# Shaping a nanobody to a helical surface of a G39P-like protein

A phenylalanine on one of the target's helices offers a broad, nonpolar ring, and three side chains of the starting nanobody gather on it. Nearby runs a helix rich in glutamates. The target is a replicative helicase inhibitor G39P N-terminal domain-containing protein from Halobacillus.

Target sequence: MKYDEAVEVLETMEELFNGKFKITKRKLDVFVPELERMAFIPVMEKLFDYAVVHPFPPTLSDIAVYEPKPNDHLEKMRQWDEEAAKVPEETKRLFEEKFNELLRKVSK

Starting nanobody: QVQLQESGGGLVQPGGSLRLSCAASGSISGRNIMGWYRQAPGKQREPVAISFSRGVTSYAEPVKGRFTISRDNAQNKVYLQMNSLKPEDTAVYYCWLLILAQRTSSWGQGTQVTVSS

A model of the two together, with the target as the first chain:
Amino acid sequence: MKYDEAVEVLETMEELFNGKFKITKRKLDVFVPELERMAFIPVMEKLFDYAVVHPFPPTLSDIAVYEPKPNDHLEKMRQWDEEAAKVPEETKRLFEEKFNELLRKVSK
Amino acid sequence: QVQLQESGGGLVQPGGSLRLSCAASGSISGRNIMGWYRQAPGKQREPVAISFSRGVTSYAEPVKGRFTISRDNAQNKVYLQMNSLKPEDTAVYYCWLLILAQRTSSWGQGTQVTVSS
């Protein structure tokens, strides 16, 4: 899932489990990278089903649904070369911007 | 208790367009999620398009680029614009609502969409 979708999962958990789950910088740093490996709609459906019967927040493993990975070795090598050229610095900047935006939203 | 009523379904030729509407009756307080699910004969109900409480939208892969979800929060309505319809889009389409603070969901009765020449 995309970064914005991962943030939506966490914000939805905060609302569903108000007073029992809070979004923090540490949770963003740990949860977002793992969520980005998962499928957004299936995860949200598991979260909704979980929340109906459980009053406490799930772990990521309770709601995880991972996206299928390609099994083509040559395609993986081409993807690694392209990703290496496109640089983590832009991703860090976008993450910091979204984190600050999230903090403003939770302050109400 | 919130009730959902779909409209706008019908019979359409392949390549055609339909616009589904869903009206929520009753009081909706707080943040909510609205969306559309569909069920074809002999299949499980599946998500089509969901509008999340903070403006994120998500689409099932088969409908990306063809379907658009939108909301009118003032009237408590959600819409699904369906373009370039295909026979495989034939299903009963259900409106869905989740009120987050109450952890309650509601379903509409469904509207039939049939894509056939």
């Amino acid at each position: 899932m995309k970064y914005d979708e991962a943030v939506e999962v966490l914000e939805t958990m905060e609302e569903l489990f108000n007073g029992k789950f809070k979004i923090t910088k540490r949770k963003l740093d740990v949860f977002v990278p793992e969520l980005e490996r998962m499928a957004f709609i299936p995860v949200m459906e598991k979260l909704f089903d979980y929340a109906v019967v459980h009053p406490f927040p799930p772990t990521l493993s309770d709601i995880a649904v991972y996206e299928p990975k390609p099994n083509d070795h040559l395609e993986k090598m081409r993807q690694w070369d392209e990703e290496a050229a496109k640089v983590p610095e832009e991703t860090k900047r976008l993450f910091e911007e979204k984190f600050n935006e999230l903090l403003r939203k939770v302050s109400k | 208790q919130v009730q959902l009523q779909e409209s706008g379904g019908g019979l359409v030729q392949p390549g055609g367009s339909l616009r589904l509407s869903c009206a929520a009756s009753g009081s909706i307080s707080g943040r909510n999620i609205m969306g559309w699910y569909r069920q074809a004969p002999g299949k499980q109900r599946e998500p089509v398009a969901i509008s999340f409480s903070r403006g994120v939208t998500s689409y099932a892969e088969p409908v990306k680029g063809r379907f658009t979800i939108s909301r009118d929060n003032a009237q408590n309505k959600v819409y699904l614009q369906m373009n370039s319809l295909k026979p495989e889009d034939t299903a009963v389409y259900y409106c869905w609502l989740l009120i987050l603070a109450q952890r309650t969901s509601s379903w509409g009765q469904g509207t039939q969409v049939t894509v056939s020449s």

All structures and changes in binding described here come from computation, with no measurement to confirm them. Numbering runs sequentially along each chain, rather than by an antibody scheme. The phenylalanine is target Phe48, met by binder Ile33, Trp96 and Leu98. Each variant is built on, and compared with, the best design so far, called the template.

## The surroundings of target Phe48

I33P changes the CDR1 isoleucine that rests on target Phe48. The I33P form is predicted to grip the target about as tightly, and the template is unchanged. Proline only grazes the ring, while in a shifted pose binder Arg103 reaches target Ala51. The isoleucine contact may be dispensable, or the new one may compensate.

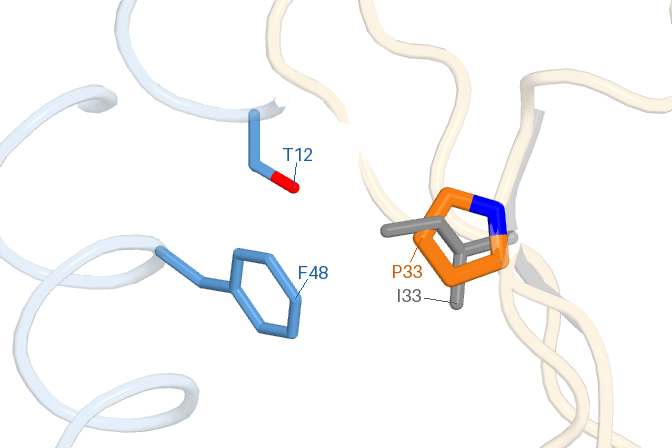
I33P beside target Thr12 and Phe48, with the old side chain gray, the new one orange and target residues blue. Throughout, dashed lines are the polar contacts of just the one model drawn; the text counts only contacts that most of the models share.

The binder is next altered by S105L, at a CDR3 serine with no lasting target contact. Its predicted grip tightens, and this variant becomes the template. Leucine lies against target Phe99, and the pose adjusts so that binder Arg103 hydrogen-bonds to the backbone of target Ala51. Covering an aromatic ring with a nonpolar side chain is the likely benefit.

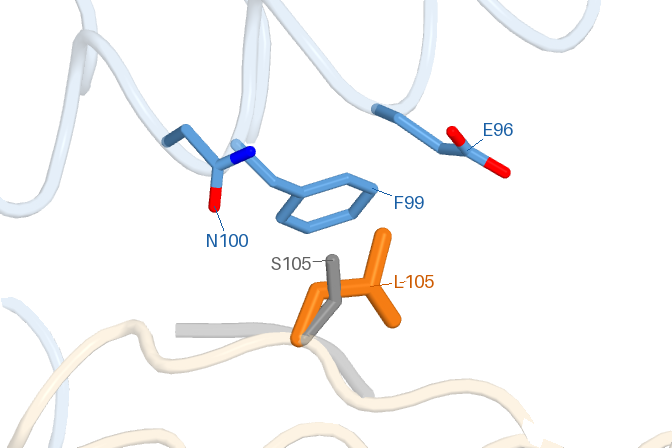
S105L near target Glu96, Phe99 and Asn100, with the old binder laid onto the new pose.

## The acidic helix and the CDR3 contacts

R31L+L105T replaces that leucine on target Phe99, along with CDR1 Arg31, which lies along target Glu11 and Glu15 and forms a salt bridge to Glu11. With both in place, the model engages the target less well than the template. Leu31 contacts Glu15 and bonds to it through the backbone, but cannot form a salt bridge. Thr105 merely brushes target Leu103. Either loss could be responsible.

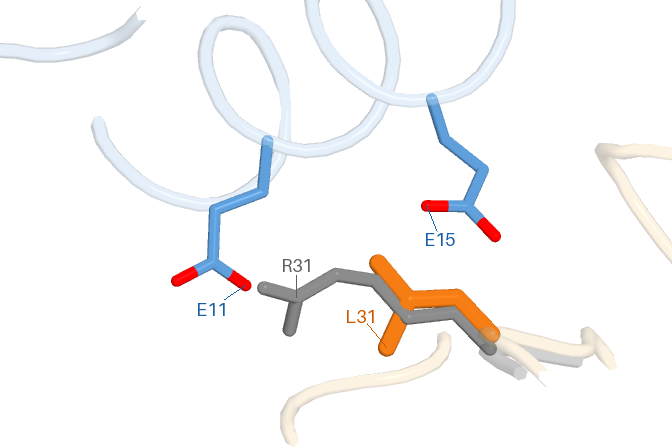
R31L beside target Glu11 and Glu15, with the old binder laid onto the new pose.

R31M+R103Y removes two binder arginines: Arg31 at the glutamates, and CDR3 Arg103, which hydrogen-bonds to the backbones of target Leu16 and Ala51 and leans on Leu16, Leu102 and Val106. Computationally, this binder compares unfavorably with the template. Met31 still lies along both glutamates, without the salt bridge. Tyr103 touches target Leu16 and Lys92 but makes neither hydrogen bond. Packing apparently cannot replace these polar links, though the two mutations are not separated.

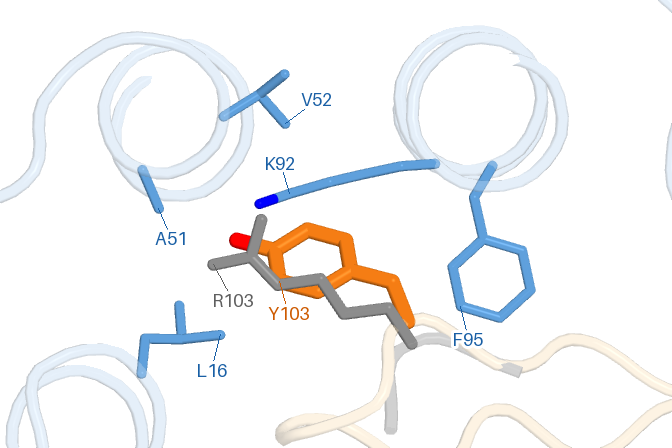
R103Y among target Leu16, Ala51, Val52, Lys92 and Phe95, with the old binder laid onto the new pose.

G30Y+L98I changes a CDR1 glycine that skims target Glu15 and a CDR3 leucine touching target Phe48 and Phe99. The variant behaves in the prediction as a compromised binder. Tyr30 finds no stable partner, and in the shifted pose Ile98 trades both rings for target Leu103. Lost aromatic packing may be the cost, but replacing a flexible glycine could also matter.

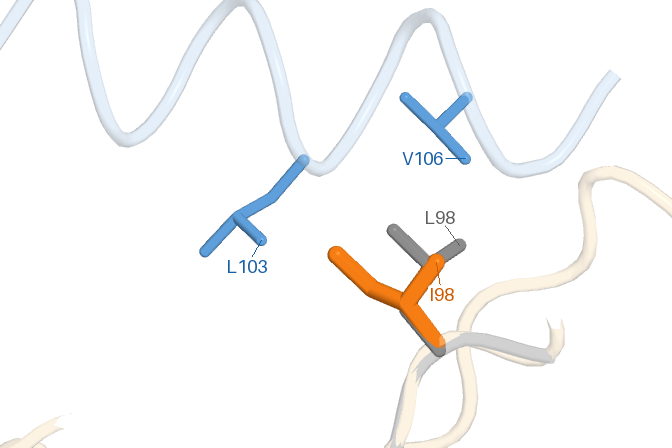
L98I near target Leu103 and Val106, with the old binder laid onto the new pose.

R31E alone reverses the charge of the binder residue paired with target Glu11. As a result, predicted affinity decreases. Glu31 still touches target Glu15, but places a negative charge close to both Glu11 and Glu15. Attraction has probably become repulsion, and a new contact between binder Tyr37 and target Glu96 does not make up for it.

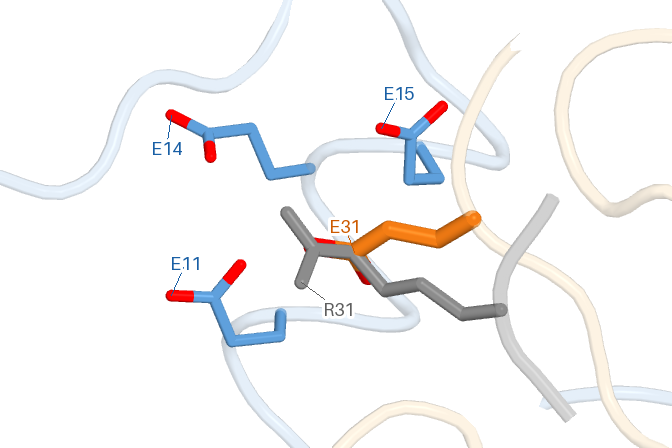
R31E facing target Glu11, Glu14 and Glu15.

L100A shortens the CDR3 leucine nestled among target Thr12, Glu15, Leu16 and Phe48. The L100A form is predicted to grip the target far less tightly, and the template stands. No reliable pose emerges, so new contacts cannot be described. A methyl group presumably fills too little of this hollow, which suggests that position 100 is an anchor.

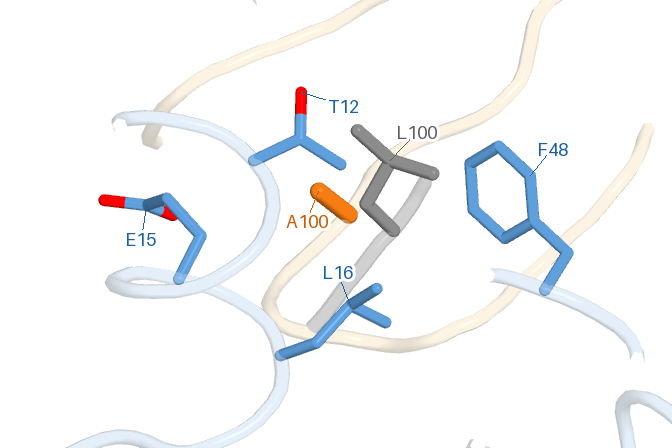
L100A among target Thr12, Glu15, Leu16 and Phe48.

## Target Glu8, Leu16 and Phe40

The binder is altered by S53N, at a CDR2 serine that hydrogen-bonds to target Glu8 through both backbone and side chain. Its modelled grip tightens, and Asn53 joins the template. Only the backbone bond remains, while a pose shift brings binder Leu105 onto target Leu103. The local contacts do not explain the gain, which may come from the repositioning.

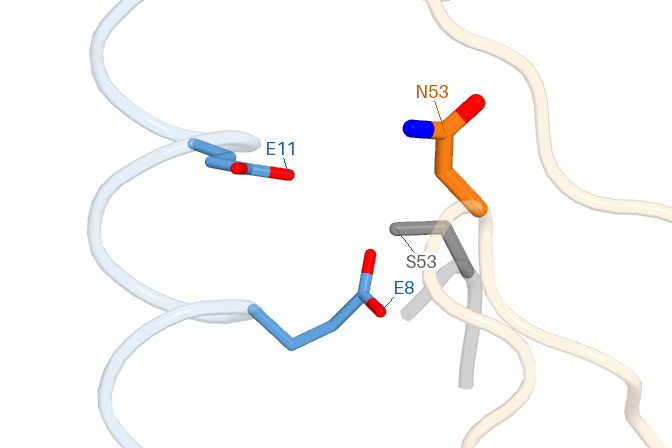
S53N beside target Glu8 and Glu11.

R103F replaces only the binder arginine that bonds to the backbones of target Leu16 and Ala51 and also touches Val106. With R103F in place, the target is expected to be engaged less well. Phenylalanine settles against target Leu16, Val52 and Phe95, but both hydrogen bonds disappear, and binder Leu105 leaves target Leu103. As with tyrosine, a ring seems a poor substitute for a long side chain that donates bonds to backbone carbonyls.

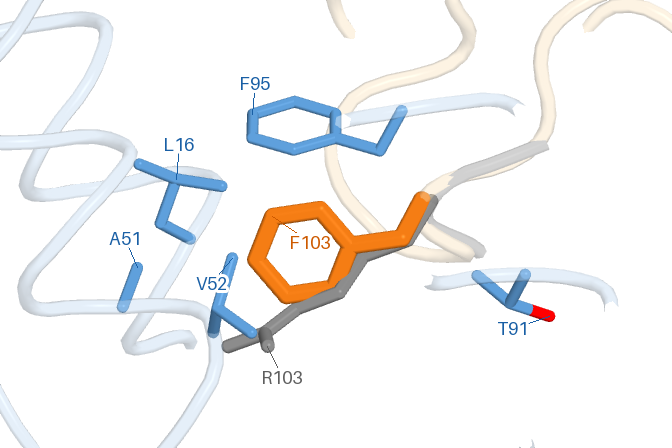
R103F among target Leu16, Ala51, Val52, Thr91 and Phe95, with the old binder laid onto the new pose.

V56I adds one carbon to a CDR2 valine resting on target Asp4, Glu5 and Phe40. Computationally, the binder performs comparably to the template, and the mutation is not adopted here. Isoleucine keeps those contacts and adds target Glu8. There seems to be room for it, but little reward.

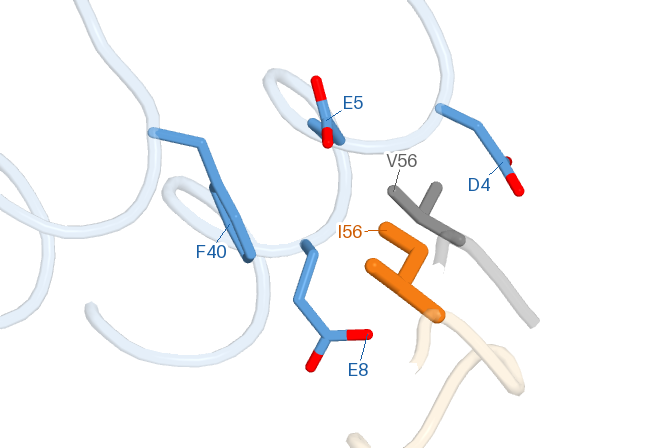
V56I against target Asp4, Glu5, Glu8 and Phe40.

V56I+S58A combines the same mutation with a change to the CDR2 serine touching target Ile41. The variant behaves as an improved binder in the prediction, and both mutations enter the template. The pose shifts, with Ile56 on target Glu5, Glu8 and Phe40 and Ala58 hardly reaching Ile41. Since V56I alone is neutral, the gain points to S58A or to the pairing. Removing a hydroxyl beside a nonpolar surface may let the loop settle better.

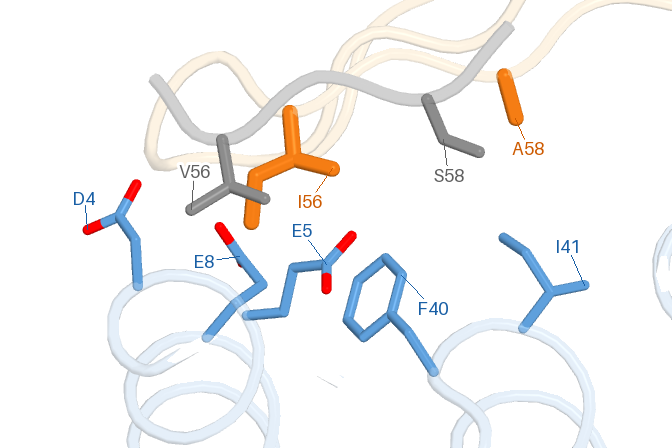
V56I+S58A near target Asp4, Glu5, Glu8, Phe40 and Ile41.

## Across the site, from target Glu5 to Leu103

I56G+A101S+L105N changes three binder residues: Ile56 on target Glu5, Glu8 and Phe40, CDR3 Ala101 at the edge of target Glu15, and Leu105 on target Leu103 and Ser107. Predicted affinity decreases as a result. In a different pose, Gly56 and Ser101 have no lasting contacts and Asn105 only grazes target Val52. Losing nonpolar packing at two separate sites plausibly unseats the binder.

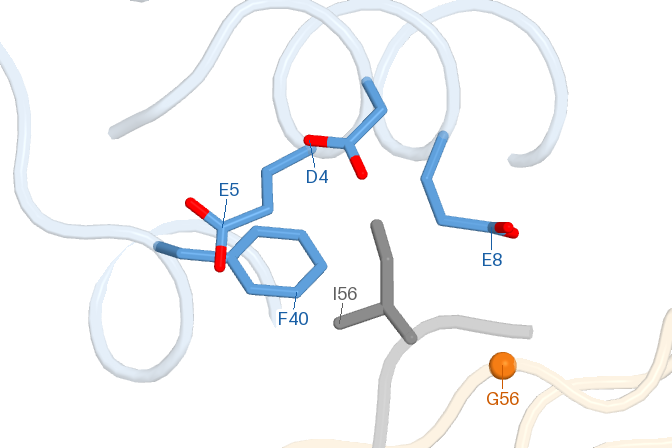
I56G near target Asp4, Glu5, Glu8 and Phe40.

R31K changes a binder arginine that now forms salt bridges with target Glu11, Glu14 and Glu15 and bonds to the Glu11 backbone. The R31K form is predicted to grip about as tightly, so the template keeps arginine. Lysine lies along Glu11 and Glu15 and retains a backbone hydrogen bond to Glu15, but shows no salt bridge. Considered alongside R31E, this suggests that a positive charge near the acidic patch matters more than exact pairing.

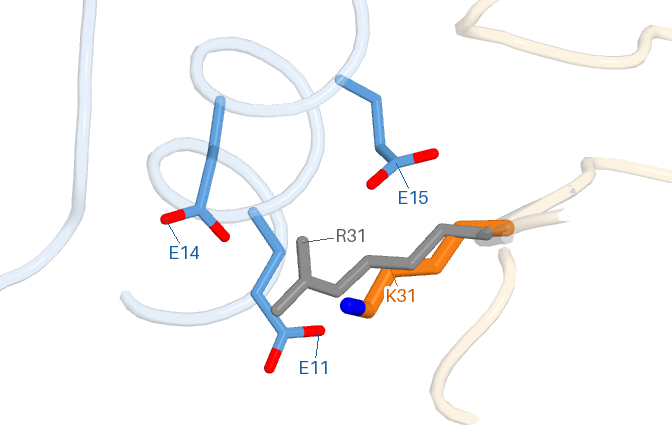
R31K facing target Glu11, Glu14 and Glu15.

The binder is altered by R31K+I33V+L100R, affecting Arg31 at the glutamates, Ile33 on target Phe48 and Leu100 in the neighboring hollow. Its predicted grip loosens greatly, and no dependable pose is found. R31K is tolerated alone, as is proline at position 33, so suspicion falls on L100R, although it is not isolated. Burying a charge against target Leu16 and Phe48 would be costly.

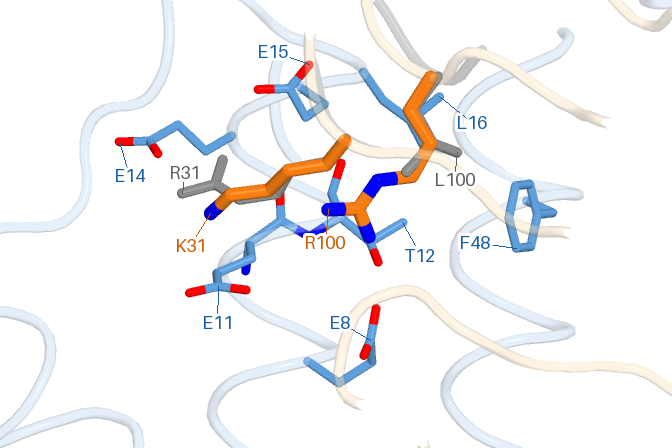
L100R and R31K near target Glu8, Glu11, Thr12, Glu14, Glu15, Leu16 and Phe48, with the variant laid onto the earlier design's pose.

N53S+A101S+L105N changes binder Asn53, backbone-bonded to target Glu8, Ala101 beside target Glu15, and Leu105 on target Leu103 and Ser107. With these in place, the model engages the target less well than the template. Ser53 regains its side-chain bond to Glu8, Ser101 skims Glu15, and Asn105 keeps only Leu103. Two earlier favorable mutations are undone together, and the restored hydrogen bond apparently cannot compensate.

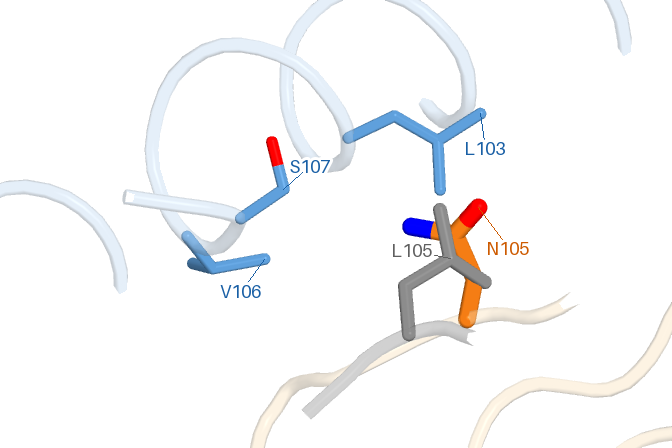
L105N beside target Leu103, Val106 and Ser107.

R31K+L98F+L100I changes binder Arg31 at the glutamates, Leu98 on target Phe48, and Leu100 among target Thr12, Glu15, Leu16 and Phe48. Computationally, this binder compares favorably and becomes the template. Lys31 forms a salt bridge to Glu11. Ile100 keeps three partners but leaves Phe48, while Phe98 spans target Phe48, Leu103 and Val106. In the shifted pose, binder Phe52 gains target Phe99, and binder Arg103 makes a backbone-to-backbone bond with target Lys108. A larger ring joining two target helices is an attractive explanation, but no variant tests it alone.

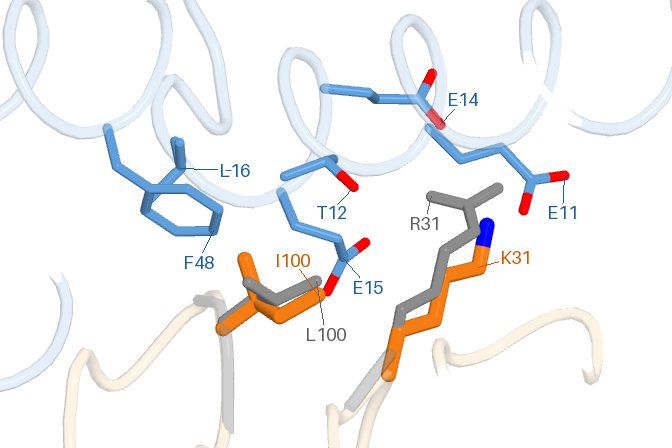
R31K and L100I near target Glu11, Thr12, Glu14, Glu15, Leu16 and Phe48.

A58N+L105Q puts amides in place of binder Ala58, now on target Phe95, and Leu105, now on target Leu103 and Arg104. The variant behaves in the prediction as a severely compromised binder. Asn58 hydrogen-bonds to target Glu5 and touches Phe40 and Ile41, while Gln105 bonds to target Asp49. However, the pose shifts, and binder Ile50 and Phe52 both lose target Phe99. The new polar bonds probably cannot repay the lost nonpolar packing.

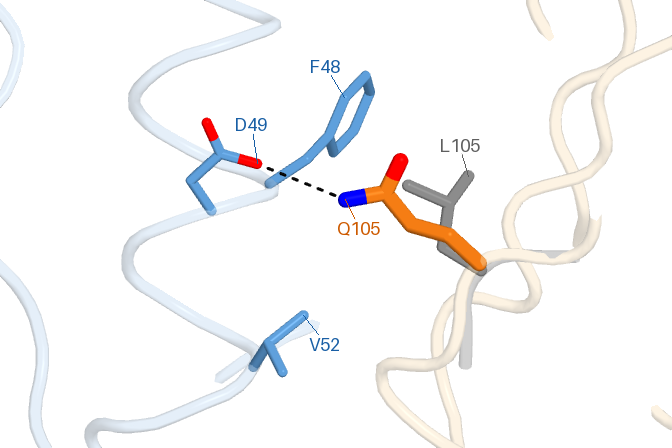
L105Q near target Phe48, Asp49 and Val52, with the old binder laid onto the new pose.

## What this target asks of a binder

The best design carries R31K+S53N+V56I+S58A+L98F+L100I+S105L. It is predicted to bind far better than the starting nanobody, with a confidently modelled interface.

Final nanobody: QVQLQESGGGLVQPGGSLRLSCAASGSISGKNIMGWYRQAPGKQREPVAISFNRGITAYAEPVKGRFTISRDNAQNKVYLQMNSLKPEDTAVYYCWLFIIAQRTLSWGQGTQVTVSS

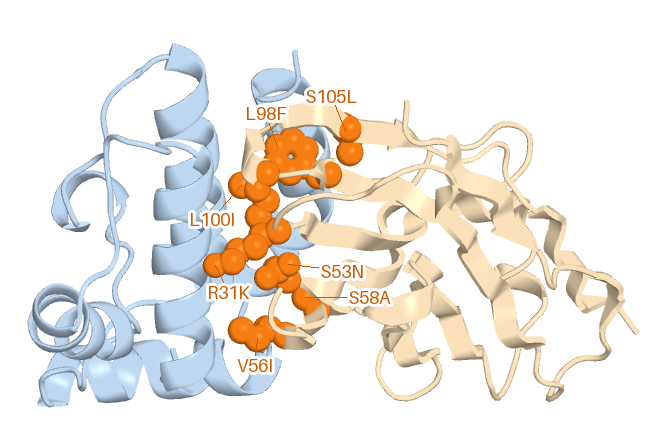
The final complex, with the target pale blue, the binder pale orange and side chains that differ from the start as orange spheres.

The predictions favor a nonpolar CDR3 core: leucine or isoleucine at binder position 100 against target Thr12 and Leu16, phenylalanine at 98 across target Phe48, Leu103 and Val106, and leucine at 105. In CDR2, they favor Asn53 and the pairing of Ile56 with a small Ala58. Binder Ile50 and Phe52, never mutated, cover target Phe99.

Around this core, the predictions favor lysine or arginine at binder position 31, facing target Glu11 and Glu15, and arginine at 103 to bond with the target backbone. The unchanged binder Arg54 adds salt bridges to target Asp4 and Glu11.

They argue against a negative charge at 31, an aromatic ring at 103 and a tiny side chain at 100. On the less direct evidence of combined mutations, they also discourage a charge at 100, glycine at 56 and polar replacements at 58 or 105, even when these offer a new hydrogen bond.